User: A histidine flanked by a pair of cysteines marks this site on an HMA domain-containing protein from Synergistales.

The target is: MPETGKKGGKAIMPLLVFSVPDMSCQHCVKRIREALSRAGVEADVSLETKTITTSANDPELIVRILDDAGYDALRQ

The starting minibinder is: SKSPAEIIKELAADIREMIDEDKDMALDMMVKLKKRVKKAKAAGAPGIDEAQKEFDDLIALAKEKGIPVEKLPP

A model of the two together, with the target as the first chain:
Amino acid sequence: MPETGKKGGKAIMPLLVFSVPDMSCQHCVKRIREALSRAGVEADVSLETKTITTSANDPELIVRILDDAGYDALRQ
Amino acid sequence: SKSPAEIIKELAADIREMIDEDKDMALDMMVKLKKRVKKAKAAGAPGIDEAQKEFDDLIALAKEKGIPVEKLPP
């Protein structure tokens, strides 16, 4: 069902959201952002909600990147 | 991808760099590090004896610097 075609405009990739329960300080954020950047993944990292939001379409890659940085990521 | 022991060593190094500048953040990061060490031990990860020693040495350093390591969860 190609319902997204009714918007008549731009192809907007769905956002993936991951919970990162152990993201508790700015150093956590720094490590996570650096790991994502090194992998070429653009993402919004929010300490306030302890989440990562991305248009990247590879959830397993996101989980692996965060695990390498020392954090568990849970797809929401 | 990094092994659990490599990740633990990296986190410990980060904490050593911040421990004189922000003791509250260092303590918070030590909570995370302890959880990773416990997870790696439960999984029987290779190199865990060395990673455990890195953590133990970091605890000793934190005590010397007056960080309240008794606040770390069991």
């Amino acid at each position: 069902m190609p319902e997204t075609g009714k918007k008549g405009g731009k192809a907007i990739m769905p956002l993936l959201v991951f919970s990162v329960p152990d993201m508790s300080c700015q150093h956590c954020v720094k490590r996570i952002r650096e790991a994502l950047s090194r992998a070429g993944v653009e993402a919004d990292v929010s300490l306030e909600t302890k989440t990562i939001t991305t248009s990247a379409n590879d959830p397993e890659l996101i989980v692996r990147i965060l695990d390498d940085a020392g954090y568990d990521a849970l797809r929401q | 991808s990094k092994s659990p022991a490599e990740i633990i060593k990296e986190l410990a190094a980060d904490i050593r760099e911040m421990i004189d500048e922000d003791k509250d953040m260092a303590l918070d990061m030590m909570v995370k590090l302890k959880k990773r060490v416990k997870k790696a031990k439960a999984a029987g990860a290779p190199g865990i004896d060395e990673a455990q020693k890195e953590f133990d040495d970091l605890i000793a350093l934190a005590k010397e610097k007056g960080i309240p390591v008794e606040k770390l969860p069991p």

How do they meet?

Reply: The structures and binding effects described here are computed predictions, not experimental measurements. Binder helix 1 faces the target's H27, R31 and D68. Helix 2 runs from the target's C25 and H27 toward its acidic D22, D67 and D72.

User: Binder D14, in helix 1, hydrogen-bonds to target H27 and forms a salt bridge with R31. What does D14T do?

Reply: It is predicted to be strongly deleterious relative to the start. No reliable pose emerges, perhaps because uncharged threonine cannot replace a carboxylate serving both partners.

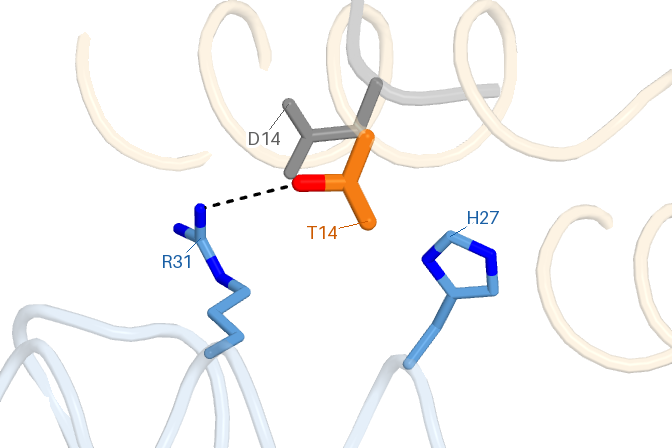
D14T beside target H27 and R31, with the old side chain gray, the new one orange and target residues blue. Throughout, dashed lines are the polar contacts of just the one model drawn; the text counts only contacts that most of the models share.

User: Binder loop residue K2 touches target D68. In helix 2, K35 pairs with target D22, and R36 with target D67 and D72. What about K2E/K35H/R36Y?

Reply: This is expected to hurt badly, and the binder's placement becomes uncertain. Losing positive charge opposite an acidic surface is a plausible cause, though no single mutation can be blamed.

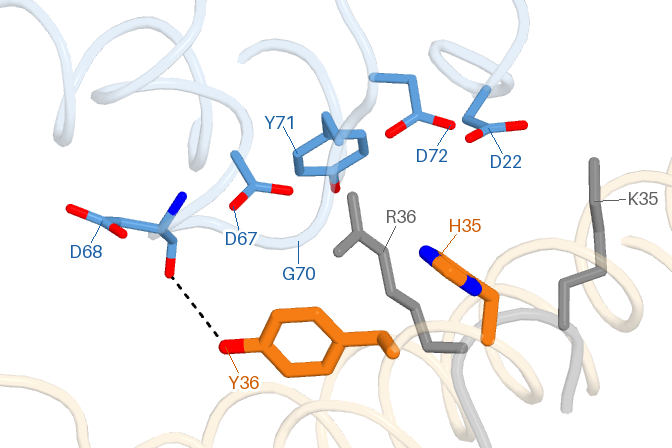
R36Y and K35H near target D22, D67 and D72.

User: Binder L11, in helix 1, rests against target R31. How does L11M fare?

Reply: It is predicted to be neutral, so the start remains the best design so far. Methionine only grazes target R31, A69 and G70, and binder E10 loses its salt bridge. A different hydrophobic side chain seems tolerable here.

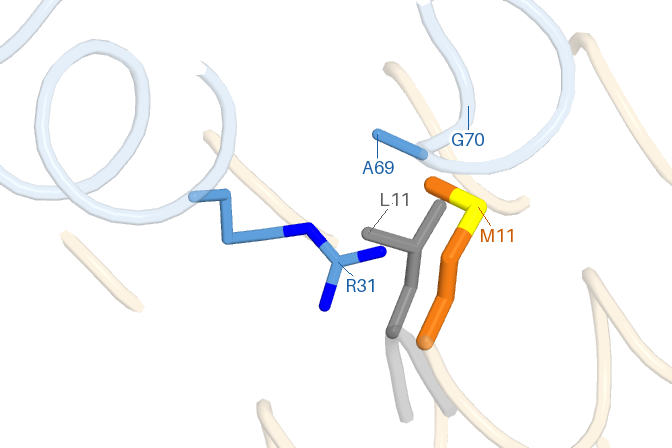
L11M beside target R31, A69 and G70.

User: Binder E10 pairs with target R31, D28 hydrogen-bonds to target S24, and R36 bridges target D67 and D72. And E10D/D28L/R36K?

Reply: The combination is predicted to be highly deleterious, leaving no dependable pose. Polar contacts on both helices change together, so their effects cannot be separated.

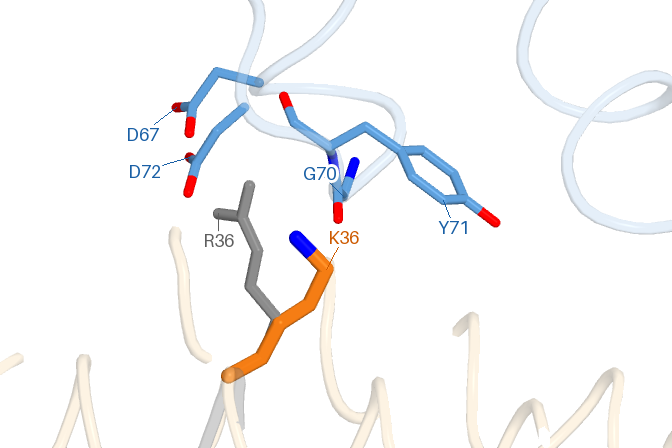
R36K, overlaid on the earlier pose, near target D67, G70 and D72.

User: What about E10D/D28E/R36W, at those same contacts?

Reply: It is expected to hurt greatly, and the complex is unresolved. Both acids keep their charge, which casts suspicion on tryptophan, but their altered reach could also matter.

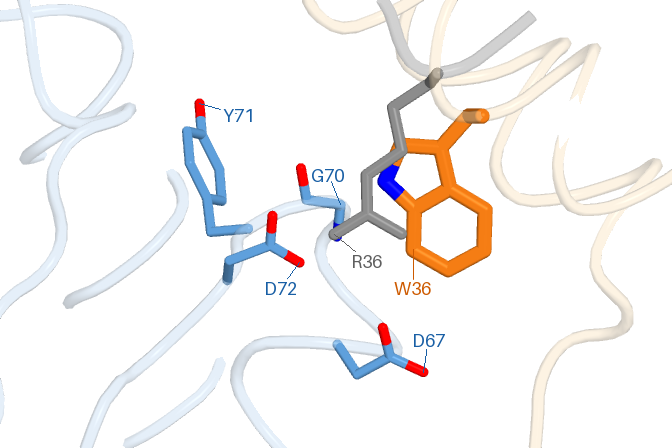
R36W near target D67, G70 and D72.

User: Besides its salt bridges, binder R36 hydrogen-bonds to the target's G70 backbone. What does R36K do alone?

Reply: It is predicted to be strongly deleterious, with no trustworthy pose. Charge alone appears insufficient: arginine's broad guanidinium can engage several partners in a way lysine's amine probably cannot.

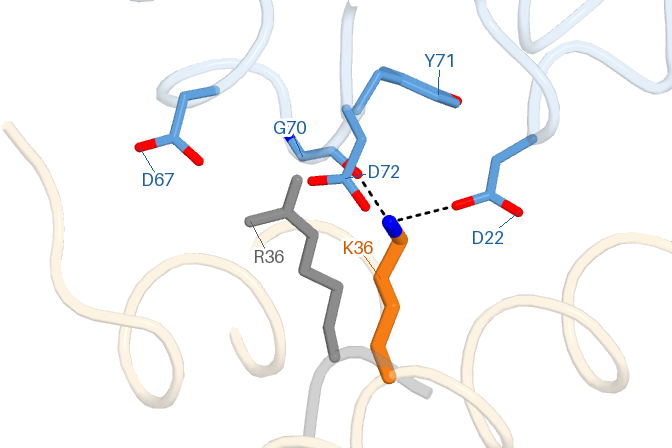
R36K near target D67, G70 and D72.

User: Binder K39, in helix 2, forms a salt bridge with target D72. What follows from K39D?

Reply: This mutation is expected to hurt severely. The aspartate finds no lasting partner, the binder shifts, and its K2 and I7 leave target D68. Repulsion from target D72 may drive the movement.

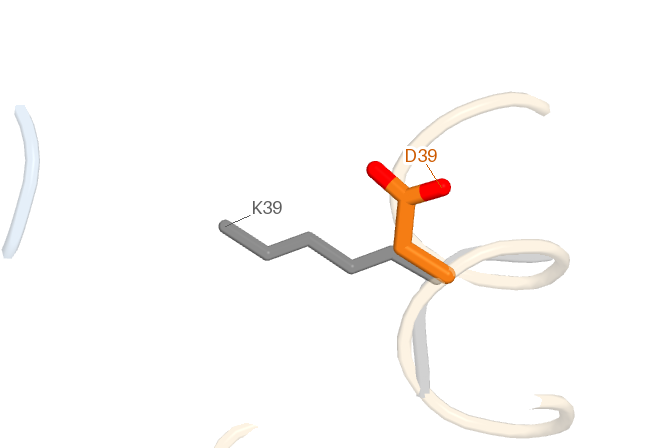
K39D, with the old binder overlaid on the new pose.

User: Binder S1 brushes target R64 and D68, L11 meets target R31, and D14 holds target H27 and R31. How about S1G/L11V/D14N?

Reply: Together they are predicted to be very deleterious, and the binder cannot be placed reliably. Losing the charge at position 14 would fit the D14T result, though it is not isolated here.

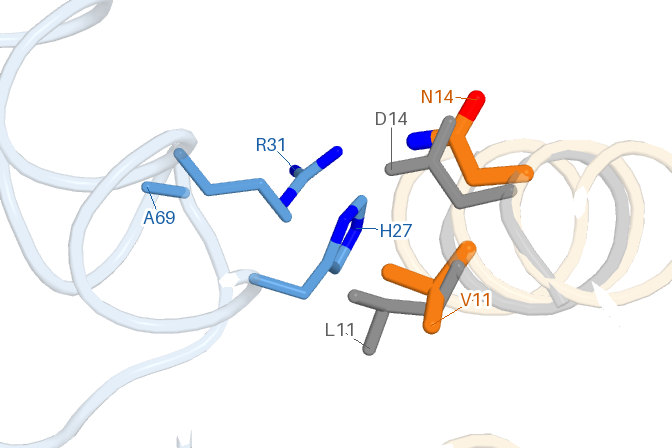
D14N and L11V, overlaid on the earlier pose, near target H27, R31 and A69.

User: And K39E, replacing the lysine paired with target D72?

Reply: It is expected to hurt badly, with no clear pose. Both acids fare poorly here, suggesting that negative charge is unwelcome opposite target D72.

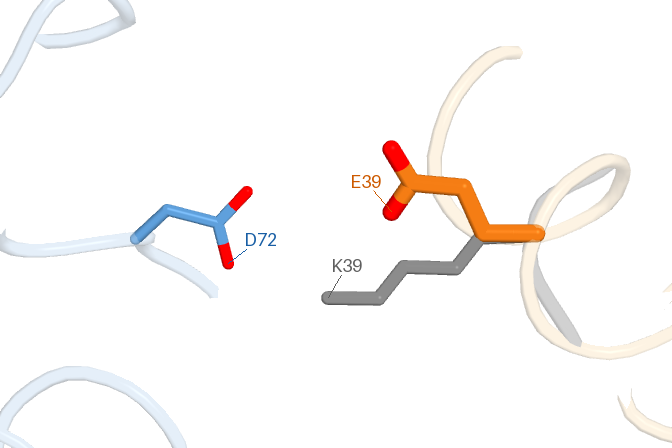
K39E, overlaid on the earlier pose, near target D72.

User: Binder E10 reaches from helix 1 to pair with target R31. What does E10G do?

Reply: It is predicted to be deleterious. Glycine hardly reaches target R31, although binder I7, L11 and D14 gain contacts. Lost charge or a more flexible helix could be responsible.

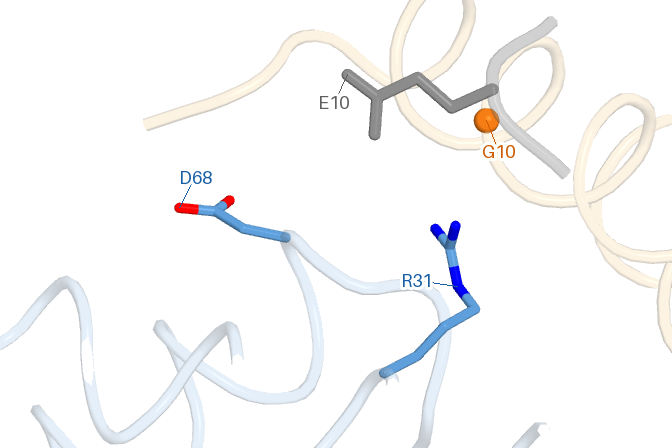
E10G near target R31 and D68.

User: How about E10Q, at that same salt bridge?

Reply: Glutamine is expected to hurt greatly, leaving the pose uncertain. Negative charge may be useful near target R31, but the contacts do not explain why glutamine fares worse than glycine.

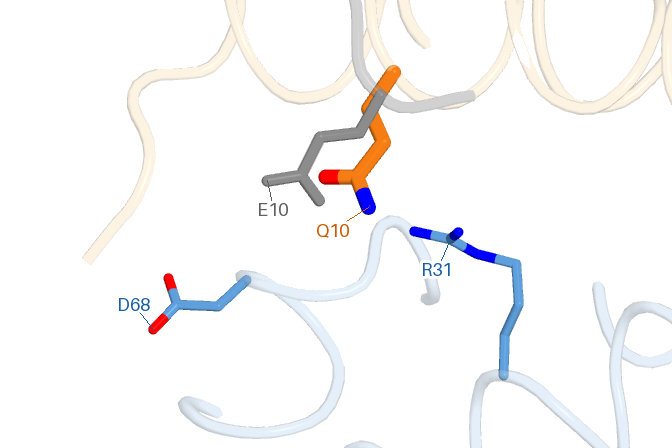
E10Q near target R31 and D68.

User: What about L11E, where the binder's leucine lies against target R31?

Reply: It is predicted to be highly deleterious. No convincing pose forms despite the nearby arginine, possibly because a carboxylate is costly to remove from water here.

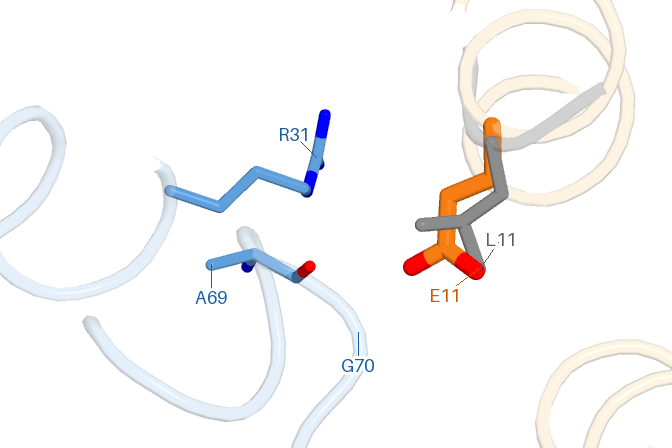
L11E, overlaid on the earlier pose, near target R31, A69 and G70.

User: Binder I7 touches target D68, K35 pairs with target D22, and E50, in helix 3, has no stable target contact. And I7V/K35E/E50D?

Reply: This design is expected to hurt binding severely, and its placement is unreliable. Charge reversal opposite target D22 is a likely, though unseparated, cause.

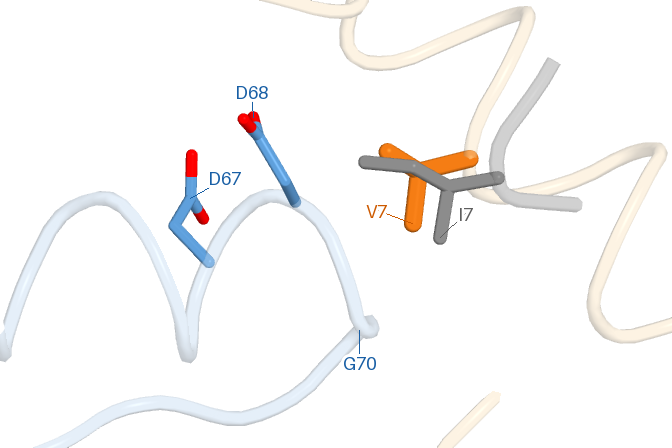
I7V near target D67, D68 and G70.

User: Binder M25, in helix 2, lies against target C25 and H27. What does M25D do?

Reply: It is predicted to be beneficial, giving the best design so far. Aspartate keeps both contacts and adds a hydrogen bond to the target's H27 backbone, while binder M29 reaches target C28. These gains apparently outweigh the loss of salt bridges from binder E10 and K39.

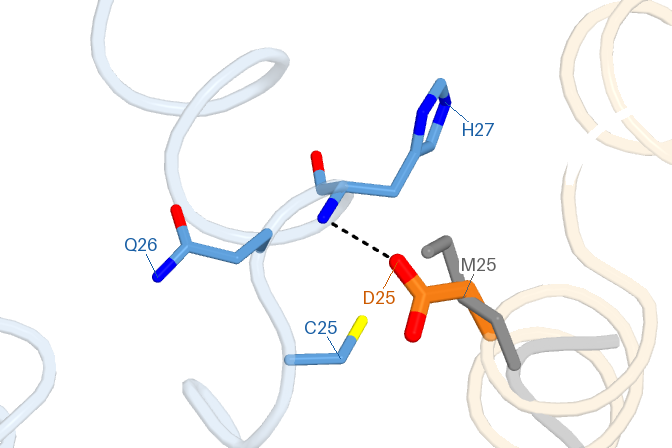
M25D beside target C25, Q26 and H27.

User: With M25D carried forward, what about I7V alone, where helix 1 meets target D68?

Reply: It is expected to help, and joins M25D in the best design so far. Valine still touches target D68, so the contacts do not explain the gain.

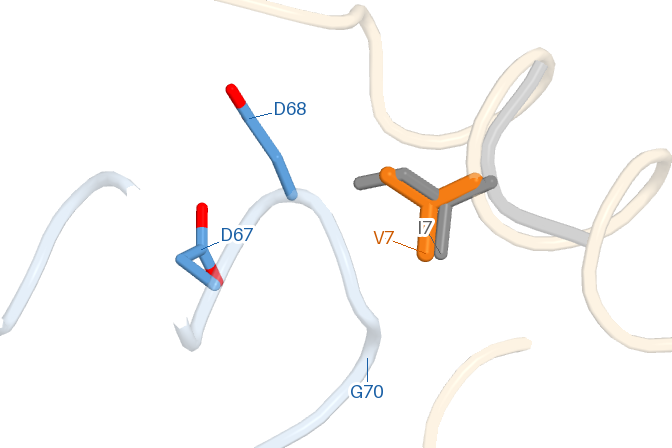
I7V near target D67, D68 and G70.

User: Binder E10 now only skims target R31, L11 rests on that arginine, and M18 touches target H27. What does adding E10D/L11V/M18I do?

Reply: The set is predicted to be beneficial, and all three are kept. Binder D10 and V11 make only glancing contacts, I18 stays against target H27, and binder D28 and R36 gain packing on target S24 and Y71, respectively. Shorter side chains on helix 1 may let helix 2 settle closer, but no mutation earns individual credit.

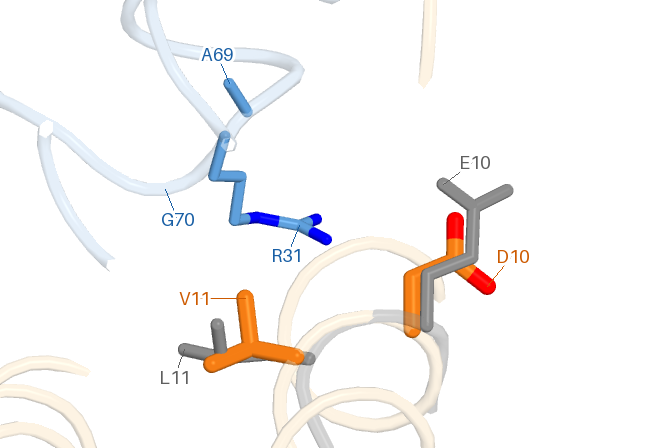
L11V and E10D near target R31, A69 and G70.

User: In this design, binder D14 still engages target H27 and R31. What about D14P?

Reply: It is expected to hurt badly. Proline touches target R31 but loses the salt bridge and the hydrogen bond to H27, although the binder's own D22 and D25 gain contacts with that histidine. Proline may also distort helix 1.

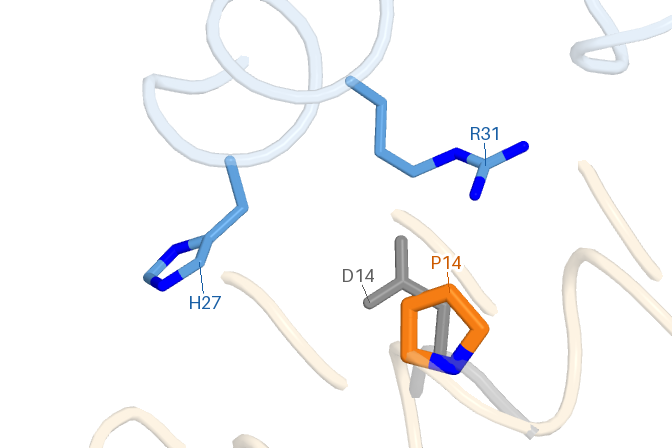
D14P beside target H27 and R31.

User: Binder D25 touches target C25 and bonds to the H27 backbone. How does D25L compare with the best design so far?

Reply: It is predicted to be strongly deleterious. Leucine keeps the packing but loses the hydrogen bond, and binder D28 and R36 lose some contacts. Together with M25D, this suggests that packing alone serves this position less well.

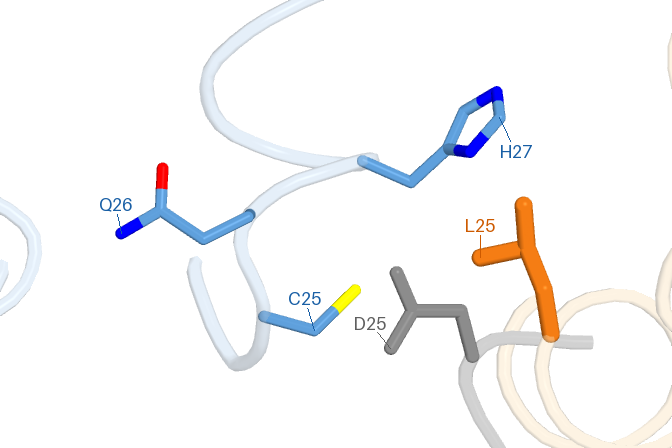
D25L beside target C25, Q26 and H27.

User: Binder D14 holds target H27 and R31, D25 bonds to the target's H27 backbone, and D28 to target S24. And D14P/D25E/D28E?

Reply: These are expected to hurt greatly. Binder E25 bonds to the backbone of target Q26 and H27, but P14 offers only packing and E28 loses the bond to target S24. D14P alone could account for the decline, leaving the glutamates' effects uncertain.

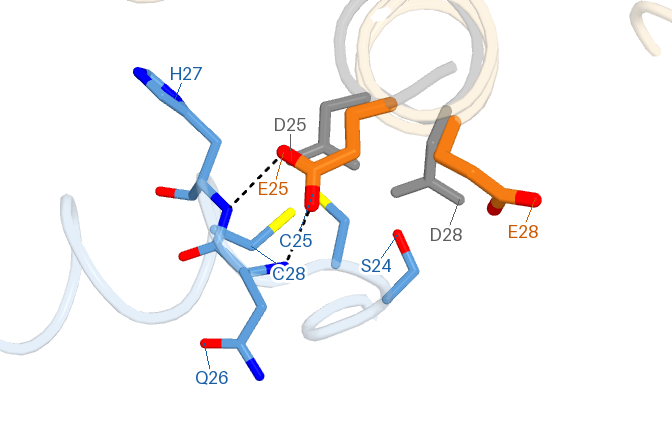
D25E and D28E near target S24, C25, Q26 and H27.

User: Which design is best overall?

Reply: The one carrying I7V/E10D/L11V/M18I/M25D, which is predicted to be far better than the start and has a confidently modelled interface.

Its sequence is: SKSPAEVIKDVAADIREIIDEDKDDALDMMVKLKKRVKKAKAAGAPGIDEAQKEFDDLIALAKEKGIPVEKLPP

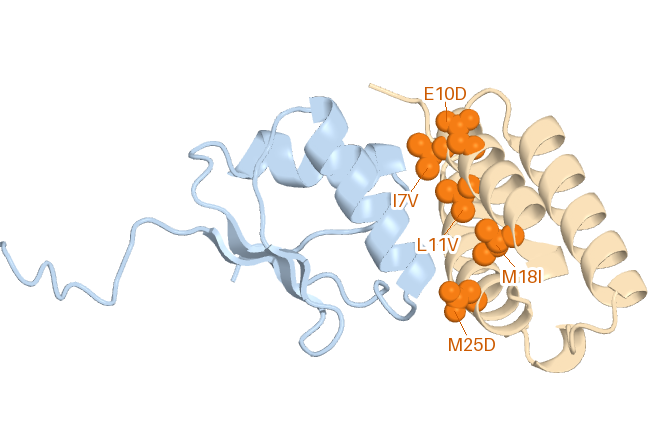
The final complex, with the target pale blue, the binder pale orange and side chains that differ from the start as orange spheres.

User: What does this target want from a binder?

Reply: The predictions favor binder aspartates around the histidine: D14 for target H27 and R31, D25 for the H27 backbone, and D28 for target S24. Binder I18 and M29 add hydrophobic packing against that histidine.

Opposite the target's acids, they favor basic side chains, particularly arginine at 36 for target D67, G70 and D72, with binder K32 and K35 near target D22. Binder K2 and a compact V7 cover target D68.

They argue against acids at binder positions 11 and 39, glycine or glutamine at 10, threonine or proline at 14, leucine at 25, and even lysine at 36.